# Fitting an antibody Fv to a bacterial polyketide cyclase

This site on a bacterial polyketide cyclase posed a problem of mixed chemistry. A helical stretch rich in carboxylates and amides lay beside loops presenting proline, methionine and alanine. A binder had to cover the nonpolar groups without stripping water from the charged ones and leaving them unpaired.

The target sequence: MNSKTLTVSIKASPKKVFEFASKPENMPKWAQAFCKSIKMDGNAWRIETPMGPAKVRFVTDAKNGVLDHYVEVAPGVTVYVPMRVVANGKDSEVIFTLFQLPSMADDKFAEDIHMVEQDLSTLKKCCEG

The starting Fv: VH: QVQLQESGPGLVKPSETLSLTCTVSGFSAKDLSVHWVRQAPGKGLEWLGVIFRNGHKIYNTPFTSRLTISVDTSKNQFSLKLSSVTAADTAVYYCARLYVYVLDHWGQGTLVTVSS VL: EIVLTQSPDFQSVTPKEKVTITCRASQSVYKFLHWYQQKPDQSPKLLIKHADELESGIPSRFSGSGSGTDFTLTINSLEAEDAATYYCQQYLSFPKTFGQGTKLEIK

This is the structural model for those sequences.
């Protein structure tokens, strides 16, 4: 499976970055290309995306900087989104891997990479302000 | 706020190369992804291509042999070159900013006429 | 390539009427469908993004709906300044494509 790992350097502590990025309510503030809105609906987080509604399961671990989430884009079809915050001295590096699904055209995948880069830049601005 | 302004030669002879610029103000061109779209007089909108923030480019298939899109960050400008032009290339040419899968800001456009 | 077909091509309208413009995609574009307004001798202006999200600064008389293949732009109480050509545009796949346009004129 084709993949691309993206990084952003953030001039803020890993604790600050994790606290902001780990709150589901903050996802629309930075992940703007992906998440128009988010709400808890019963026992599940649900998001509105340009691809339509989706369920999201967050898998976080503050000790190890884990910000993973799983996005159910259709019944039985789940996209894994690995995301990490690691220390860089007093500052942070955020690591994000995007996977190309088998049905995704190469040009669409290239465009999605650019959208994730933009969203990571927005995350940087949110945390550094 | 971002502002985009196209400029070009107005008139180009057939078989020559059309060259346009899109000047950015209110934002740094190195942080923008820009699409180019054209509109023949009295006709609809035709997508030409895109240059992304990291310099990657995608061109509409009919133009792949003739079209070059670029950025000059020192001049805060995007450029379009279309070689071997014909009368069919007569159009208003627009540059537009890509933001969150949408073209949210457009320049005013510049008319290029291909005529001998 | 995803073809977008708008209906109608042209409509003569009276102020304060409700106007509905449709856009049909040849295959699903989910919500990657946007609406632009173009007045004579002007560049396109974004009205509705992602099928149903009103762009900032656009009057609330404009709204959009739909997902997948069938989309609608609605003007709930037409004003004279709304005389323009309206385009839908898909941003799912390359090449990015536009509908052929719907021209609204005031009677």
């Amino acid at each position: 499976m084709n993949s691309k790992t993206l990084t952003v350097s953030i001039k803020a502590s890993p604790k600050k970055v994790f606290e902001f990025a780990s709150k589901p309510e903050n996802m629309p503030k930075w992940a703007q290309a992906f998440c128009k809105s988010i709400k808890m609906d019963g026992n599940a987080w649900r998001i509105e995306t340009p691809m339509g509604p989706a369920k999201v399961r967050f898998v976080t671990d503050a000790k190890n900087g884990v910000l993973d989430h799983y996005v159910e884009v259709a019944p039985g079809v789940t996209v894994y989104v690995p995301m990490r915050v690691v220390a860089n001295g007093k500052d942070s590096e955020v690591i994000f891997t995007l996977f190309q699904l088998p049905s995704m055209a190469d040009d669409k995948f290239a465009e999605d990479i650019h959208m994730v880069e933009q969203d990571l830049s927005t995350l940087k601005k949110c945390c550094e302000g | 706020q971002v502002q985009l302004q196209e400029s070009g030669p107005g008139l180009v002879k057939p078989s020559e190369t059309l060259s346009l610029t899109c000047t950015v103000s209110g934002f740094s061109a190195k942080d923008l992804s820009v699409h180019w779209v054209r509109q023949a007089p009295g006709k609809g909108l035709e997508w030409l291509g895109v240059i992304f923030r990291n310099g990657h480019k995608i061109y509409n298939t009919p133009f792949t042999s003739r079209l070059t899109i670029s950025v000059d960050t020192s001049k805060n400008q995007f450029s379009l070159k279309l070689s071997s032009v014909t009368a069919a290339d007569t159009a208003v040419y627009y540059c537009a900013r890509l933001y969150v899968y949408v073209l949210d800001h457009w320049g005013q456009g510049t008319l290029v006429t291909v005529s001998s | 390539e995803i073809v977008l077909t708008q209906s109608p091509d042209f409509q003569s309208v009276t102020p304060k009427e409700k106007v509905t413009i449709t856009c049909r995609a040849s295959q699903s574009v989910y919500k990657f469908l946007h609406w632009y307004q173009q007045k004579p001798d002007q560049s396109p202006k974004l009205l509705i993004k992602h099928a149903d999200e009103l762009e900032s600064g656009i009057p609330s008389r404009f709204s959009g709906s739909g997902s997948g293949t069938d989309f609608t732009l609605t003007i709930n109480s037409l004003e004279a300044e709304d005389a323009a050509t309206y385009y839908c545009q898909q941003y799912l796949s390359f090449p990015k494509t536009f509908g052929q346009g719907t021209k609204l004129e005031i009677k």

However plausible, the structures and binding effects described here are all predictions, not measurements. Binder residues are marked HC (heavy chain) or LC (light chain), and numbering is sequential along each chain. Each mutant was built on and compared with the template, meaning the best design up to that point.

## 1. LC L92Y

For the binder carrying LC L92Y, predicted association with the target was favored over the template. In CDR-L3, the leucine had only grazed target M51 and K108, whereas the tyrosine settled against M51. The longer aromatic side chain probably closed a gap, and methionine's polarizable sulfur generally sits well against a ring. This mutant became the template.

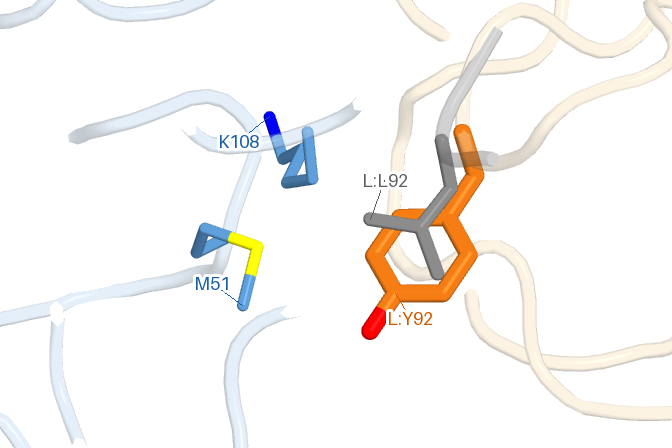
LC L92Y is shown with target M51 and K108, with the old side chain gray, the new one orange and target residues blue. Here and below, any dashes link polar atoms that lie close in one sampled model; the text goes by what most predictions agree on, which may be fewer bonds.

## 2. LC K96Y

There was reason to expect that LC K96Y made binding much weaker. This CDR-L3 lysine had formed a salt bridge with target E111, and the mutant could not be placed reliably on the target. Tyrosine can donate a hydrogen bond but cannot balance a carboxylate's charge, so losing the ion pair was a likely cause. The lysine stayed.

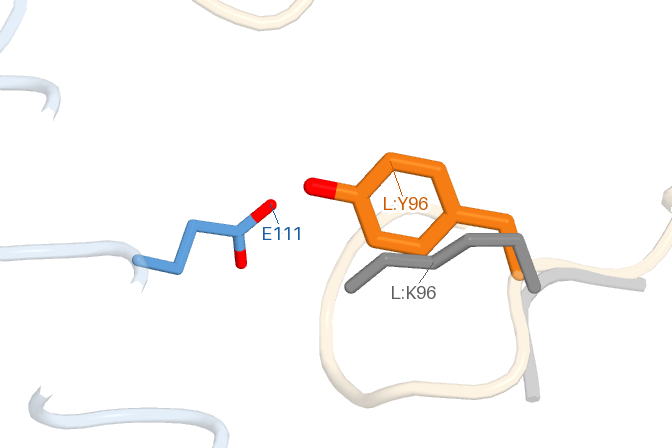
LC K96Y is laid onto the template's pose beside target E111.

## 3. LC E53K

Carrying LC E53K, the binder was predicted to bind far worse than the template. The CDR-L2 glutamate had rested against target K36, and no dependable bound arrangement emerged after the charge reversal. Repulsion between neighboring lysines was a reasonable inference. The substitution was dropped.

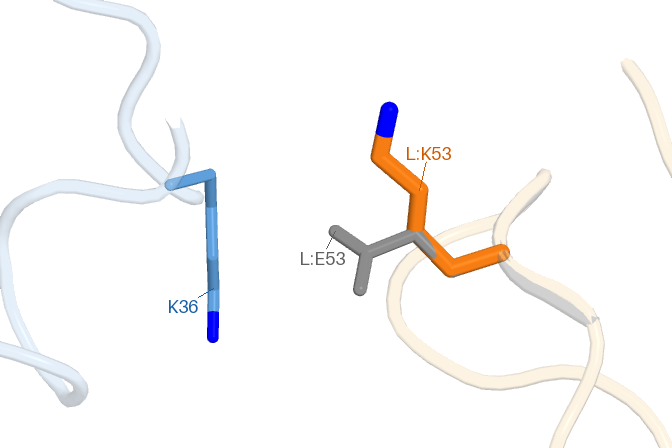
LC E53K is overlaid on the template's pose next to target K36.

## 4. HC H56D

With HC H56D, modelled association was favored over the template. The CDR-H2 histidine had touched target A110, while the aspartate lay against target H114 instead. Nearby, HC I58 lost its contact with target D107. A carboxylate can accept a hydrogen bond from an imidazole and attracts its protonated form, so the new pairing may have outweighed the lost packing. HC D56 joined LC Y92 in the template.

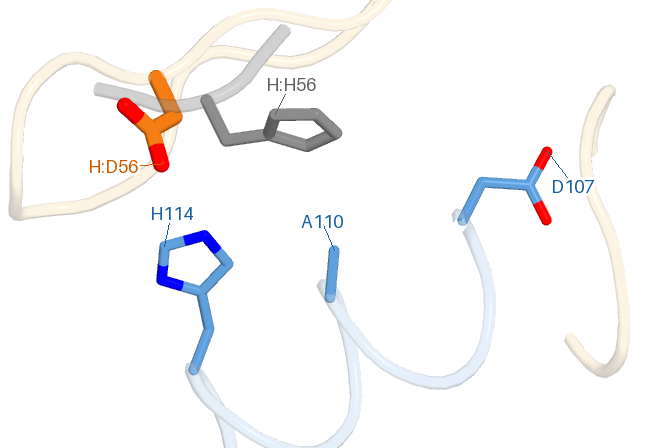
HC H56D is shown with target D107, A110 and H114.

## 5. HC F52Q

HC F52Q was expected to make binding much weaker. The phenylalanine in CDR-H2 had lain across target E111 and H114, and the glutamine mutant gave no trustworthy complex. Even polar residues offer surfaces for packing, here glutamate's methylenes and histidine's ring, and a flexible amide presumably covered them less well than a rigid aromatic. Phenylalanine was retained.

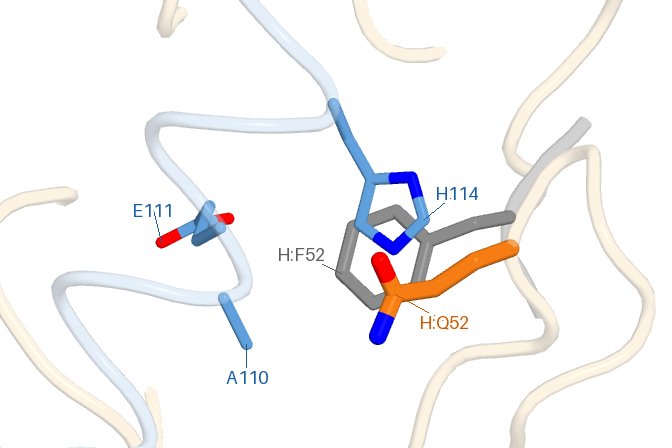
HC F52Q is laid onto the template's pose with target A110, E111 and H114.

## 6. LC E53H

Carrying LC E53H, the binder was computed to bind much like the template. Glutamate's contact with target K36 gave way to a hydrogen bond from histidine to target E48, apparently an even trade. Taken with LC E53K, this suggested that the position did not require an acid, tolerating a mostly neutral residue but not lysine's full positive charge. The template kept its glutamate.

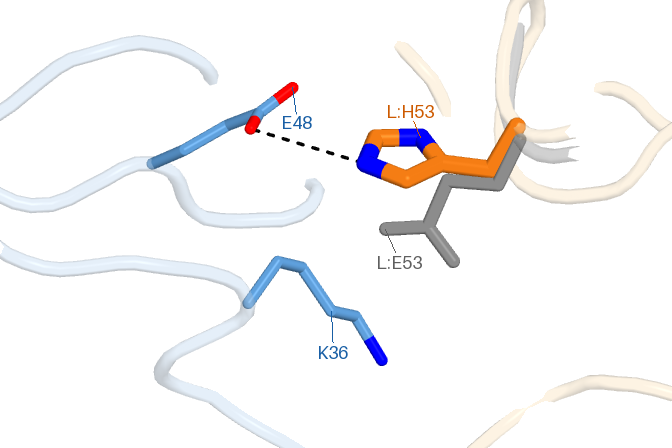
LC E53H appears with target K36 and E48.

## 7. LC Y30R

For the LC Y30R mutant, predicted association was strongly disfavored relative to the template. The CDR-L1 tyrosine had covered target M51, and with arginine the binder's placement became uncertain. A strongly hydrated guanidinium on a flexible chain was probably a poor replacement for a ring against this nonpolar side chain. The tyrosine stayed.

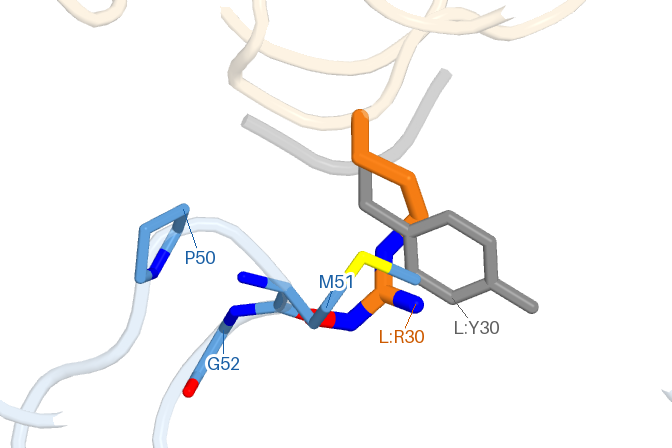
LC Y30R is shown beside target P50, M51 and G52.

## 8. LC F94L

There was reason to expect that LC F94L made binding neither stronger nor weaker. In CDR-L3, phenylalanine had contacted target D107 and E111. Leucine kept only the D107 contact, while LC F32 gained one with target K108. Nonpolar bulk seemed sufficient here, perhaps helped by that adjustment. With no clear gain, the substitution was not carried forward.

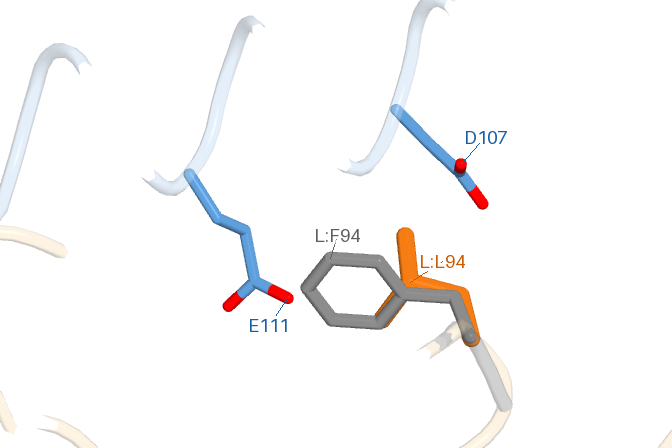
LC F94L is drawn with target D107 and E111.

## 9. HC Y99H

Carrying HC Y99H, the binder was predicted to bind about as well as the template. The CDR-H3 tyrosine had hydrogen bonded to target Q32 and leaned on target Q118, whereas histidine merely brushed Q32. Those contacts apparently contributed little net benefit, as often happens when water can satisfy the same polar groups. The template was unchanged.

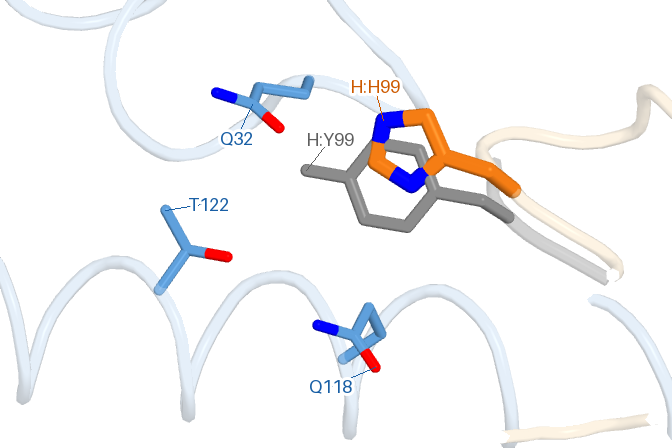
HC Y99H appears with target Q32, Q118 and T122.

## 10. HC Y101G

With HC Y101G, computed association was heavily disfavored relative to the template. This CDR-H3 tyrosine had nestled among target A33, E111 and M115 and hydrogen bonded to target D112, spanning loop and helix. The glycine mutant had no well-defined binding mode. Removing the side chain probably left a void and may also have loosened CDR-H3. Tyrosine was kept.

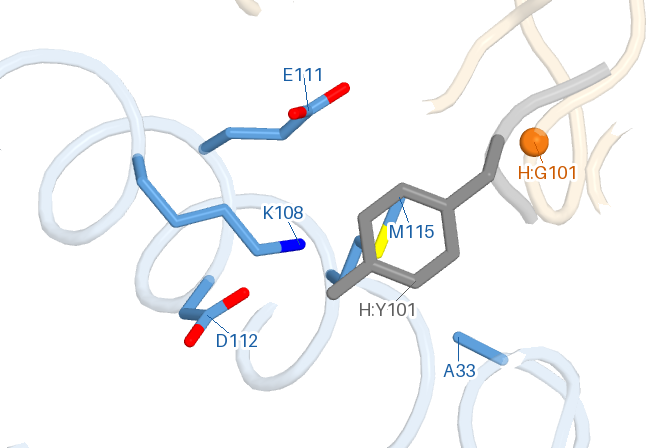
HC Y101G is shown among target A33, K108, E111, D112 and M115.

## 11. LC F32V

LC F32V was expected to weaken binding. Valine in CDR-L1 still reached target P50 and M51, as phenylalanine had, but neighboring LC K31 stopped packing against P50. HC I58 regained its contact with target D107, evidently without making up the difference. The small, branched side chain likely covered the proline and methionine less fully than a broad ring. The template kept phenylalanine.

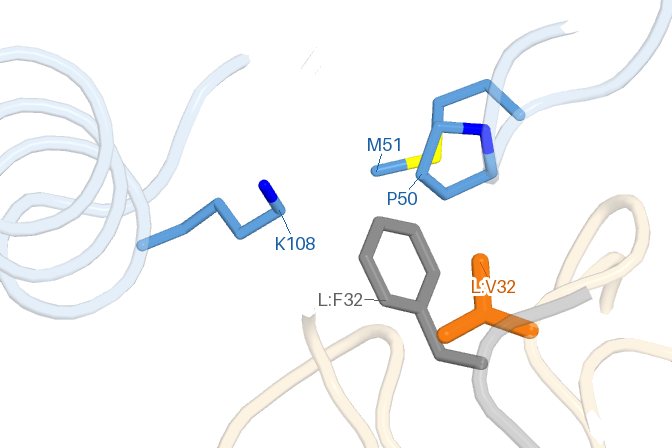
LC F32V is drawn with target P50, M51 and K108.

## 12. HC V100A

Carrying HC V100A, the binder was predicted to bind better than the template. The CDR-H3 valine had touched target Q32 and A33, while alanine touched only A33, so the contacts alone did not explain the gain. One possibility was that removing the branch eased crowding against the target loop. HC A100 entered the template alongside HC D56 and LC Y92.

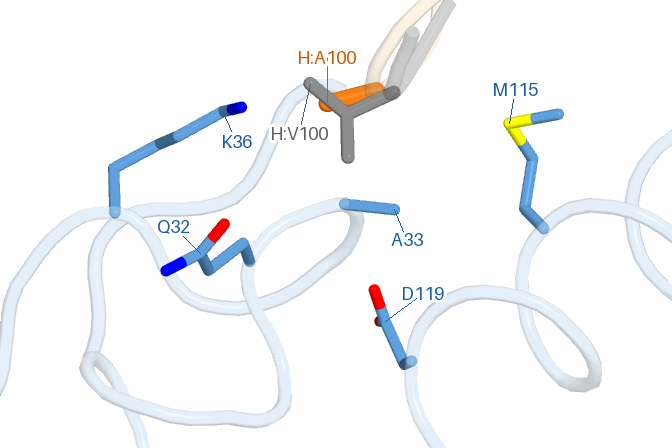
HC V100A appears with target Q32, A33, K36, M115 and D119.

## 13. HC Y101K

For the binder carrying HC Y101K, modelled association was strongly disfavored relative to the template. In that template, the tyrosine contacted target A33, F34 and M115 and hydrogen bonded to target D112. Lysine formed a salt bridge with D112 and still met M115, but lost A33 and F34.

Elsewhere, HC R53 and HC N54 gained hydrogen bonds to target S121 and H114, respectively, and LC E53 formed an ion pair with target K36. As with glycine, the missing ring seemed decisive, and added polar contacts did not compensate. The tyrosine stayed.

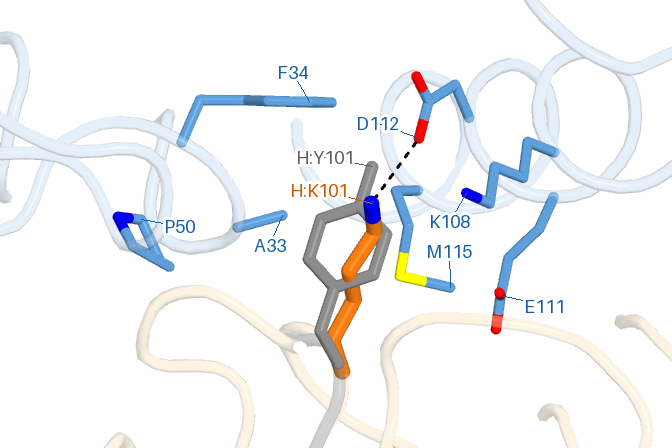
HC Y101K is shown with target residues including A33, F34, D112 and M115.

## 14. HC D56V

There was reason to expect that HC D56V made binding weaker. In the current template, the aspartate both touched target H114 and hydrogen bonded to it, whereas valine made no lasting target contact. CDR-H3 also shifted: HC A100 gained a backbone hydrogen bond to target Q118, and HC Y101 exchanged target F34 for E111. Losing the polar partner for H114 was the simplest explanation. Aspartate was retained.

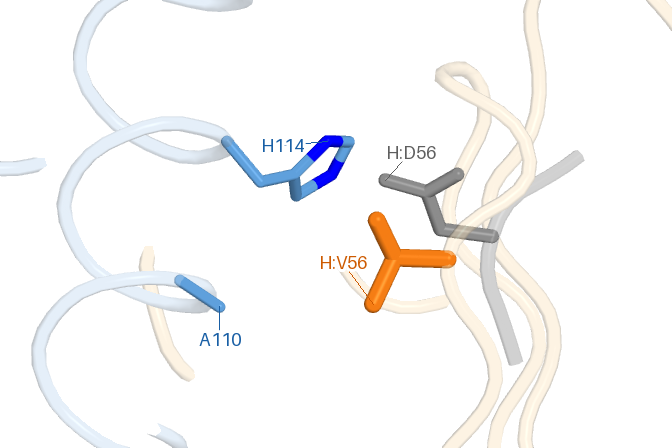
HC D56V is drawn beside target A110 and H114.

## 15. HC L98W

Carrying HC L98W, the binder was computed to bind far worse than the template. The CDR-H3 leucine had rested on target M115. Tryptophan kept that contact, reached target E111 and made a backbone hydrogen bond to target Q118.

Its neighbors changed too. HC Y101 left target F34, gaining contact with E111 and a hydrogen bond to target K108. LC H50 lost target P50, and LC Y91 lost its hydrogen bond to E111. The bulky indole probably made room for itself at the expense of better interactions. Leucine stayed.

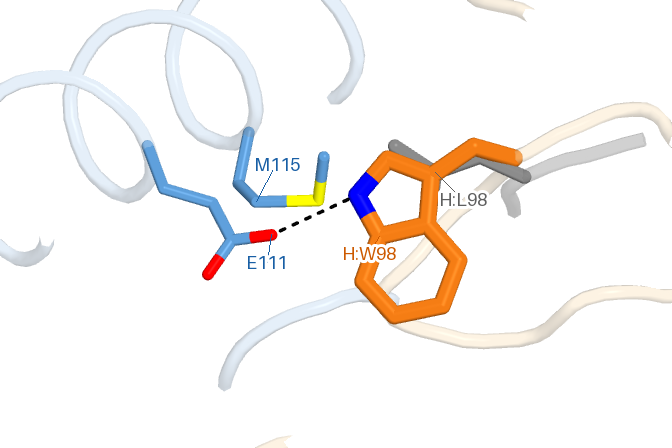
HC L98W appears with target E111 and M115.

## 16. HC Y99F

With HC Y99F, predicted association was on par with the template. Phenylalanine preserved the packing against target Q32 and Q118 but gave up the hydrogen bond to Q32, while LC E53 gained a salt bridge with target K36. In agreement with HC Y99H, the hydroxyl appeared dispensable. The substitution was not adopted.

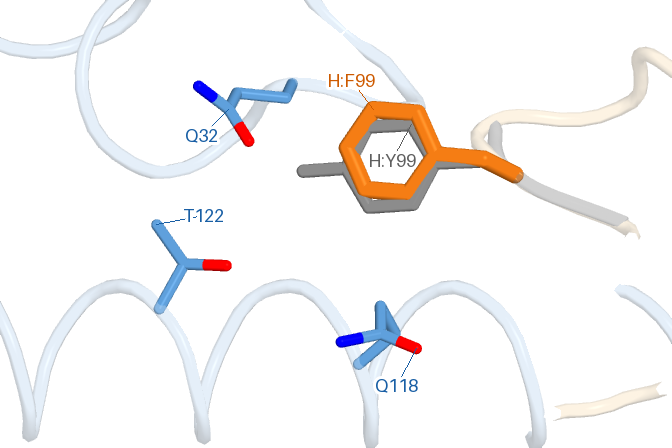
HC Y99F is shown with target Q32, Q118 and T122.

## 17. LC K96R

LC K96R was expected to make binding much weaker. Lysine had paired with target E111, and although arginine preserved the charge, no reliable complex was obtained. Together with LC K96Y, this pointed to a need for lysine's shape as well as its charge. With HC F52, LC Y91 and LC F94 also gathered around E111, a broad guanidinium may not have fitted. Lysine was kept.

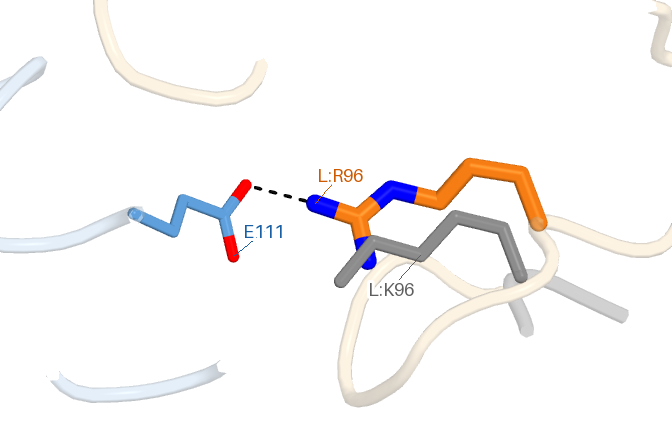
LC K96R is drawn next to target E111.

## The best design and what the target favored

The best design carried LC L92Y, HC H56D and HC V100A. It was predicted to bind far better than the starting Fv, and its interface was modelled with confidence.

Its sequence: VH: QVQLQESGPGLVKPSETLSLTCTVSGFSAKDLSVHWVRQAPGKGLEWLGVIFRNGDKIYNTPFTSRLTISVDTSKNQFSLKLSSVTAADTAVYYCARLYAYVLDHWGQGTLVTVSS VL: EIVLTQSPDFQSVTPKEKVTITCRASQSVYKFLHWYQQKPDQSPKLLIKHADELESGIPSRFSGSGSGTDFTLTINSLEAEDAATYYCQQYYSFPKTFGQGTKLEIK

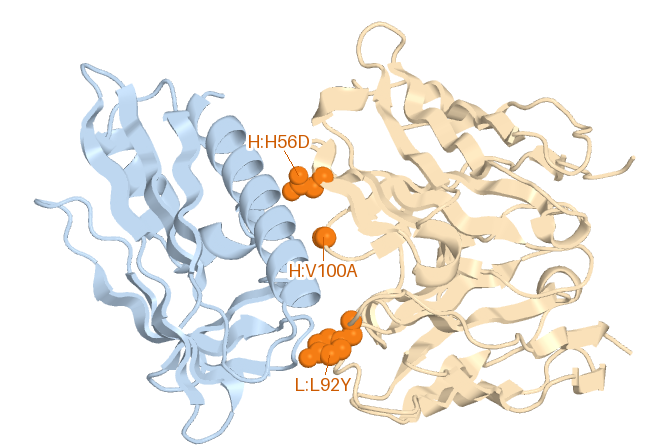
The whole final complex is shown with the target pale blue, the binder pale orange and the side chains that differ from the start as orange spheres.

Along the target helix, the predictions favored closely matched polar partners set among rings: lysine at LC 96 for target E111, aspartate at HC 56 for target H114, and phenylalanine at HC 52 across both. Over target P50 and M51, they favored aromatics at LC 30 and LC 32. Tyrosine was also preferred to leucine at LC 92, although its contact had moved from target M51 to K108 in the final model.

In CDR-H3, the predictions favored tyrosine at HC 101, whose ring met target A33, F34 and M115 while it hydrogen bonded to D112. Around it, modest sizes fared better, with alanine at HC 100 and leucine at HC 98. There was more freedom at HC 99, which accepted histidine or phenylalanine, at LC 94, which accepted leucine, and at LC 53, which accepted histidine.

The predictions argued against replacing the key rings with small or flexible polar side chains, putting a lysine beside target K36, crowding HC 98, or treating arginine as equivalent to lysine at target E111. Added contacts were no assurance of stronger predicted binding when they came at the cost of the packing already in place.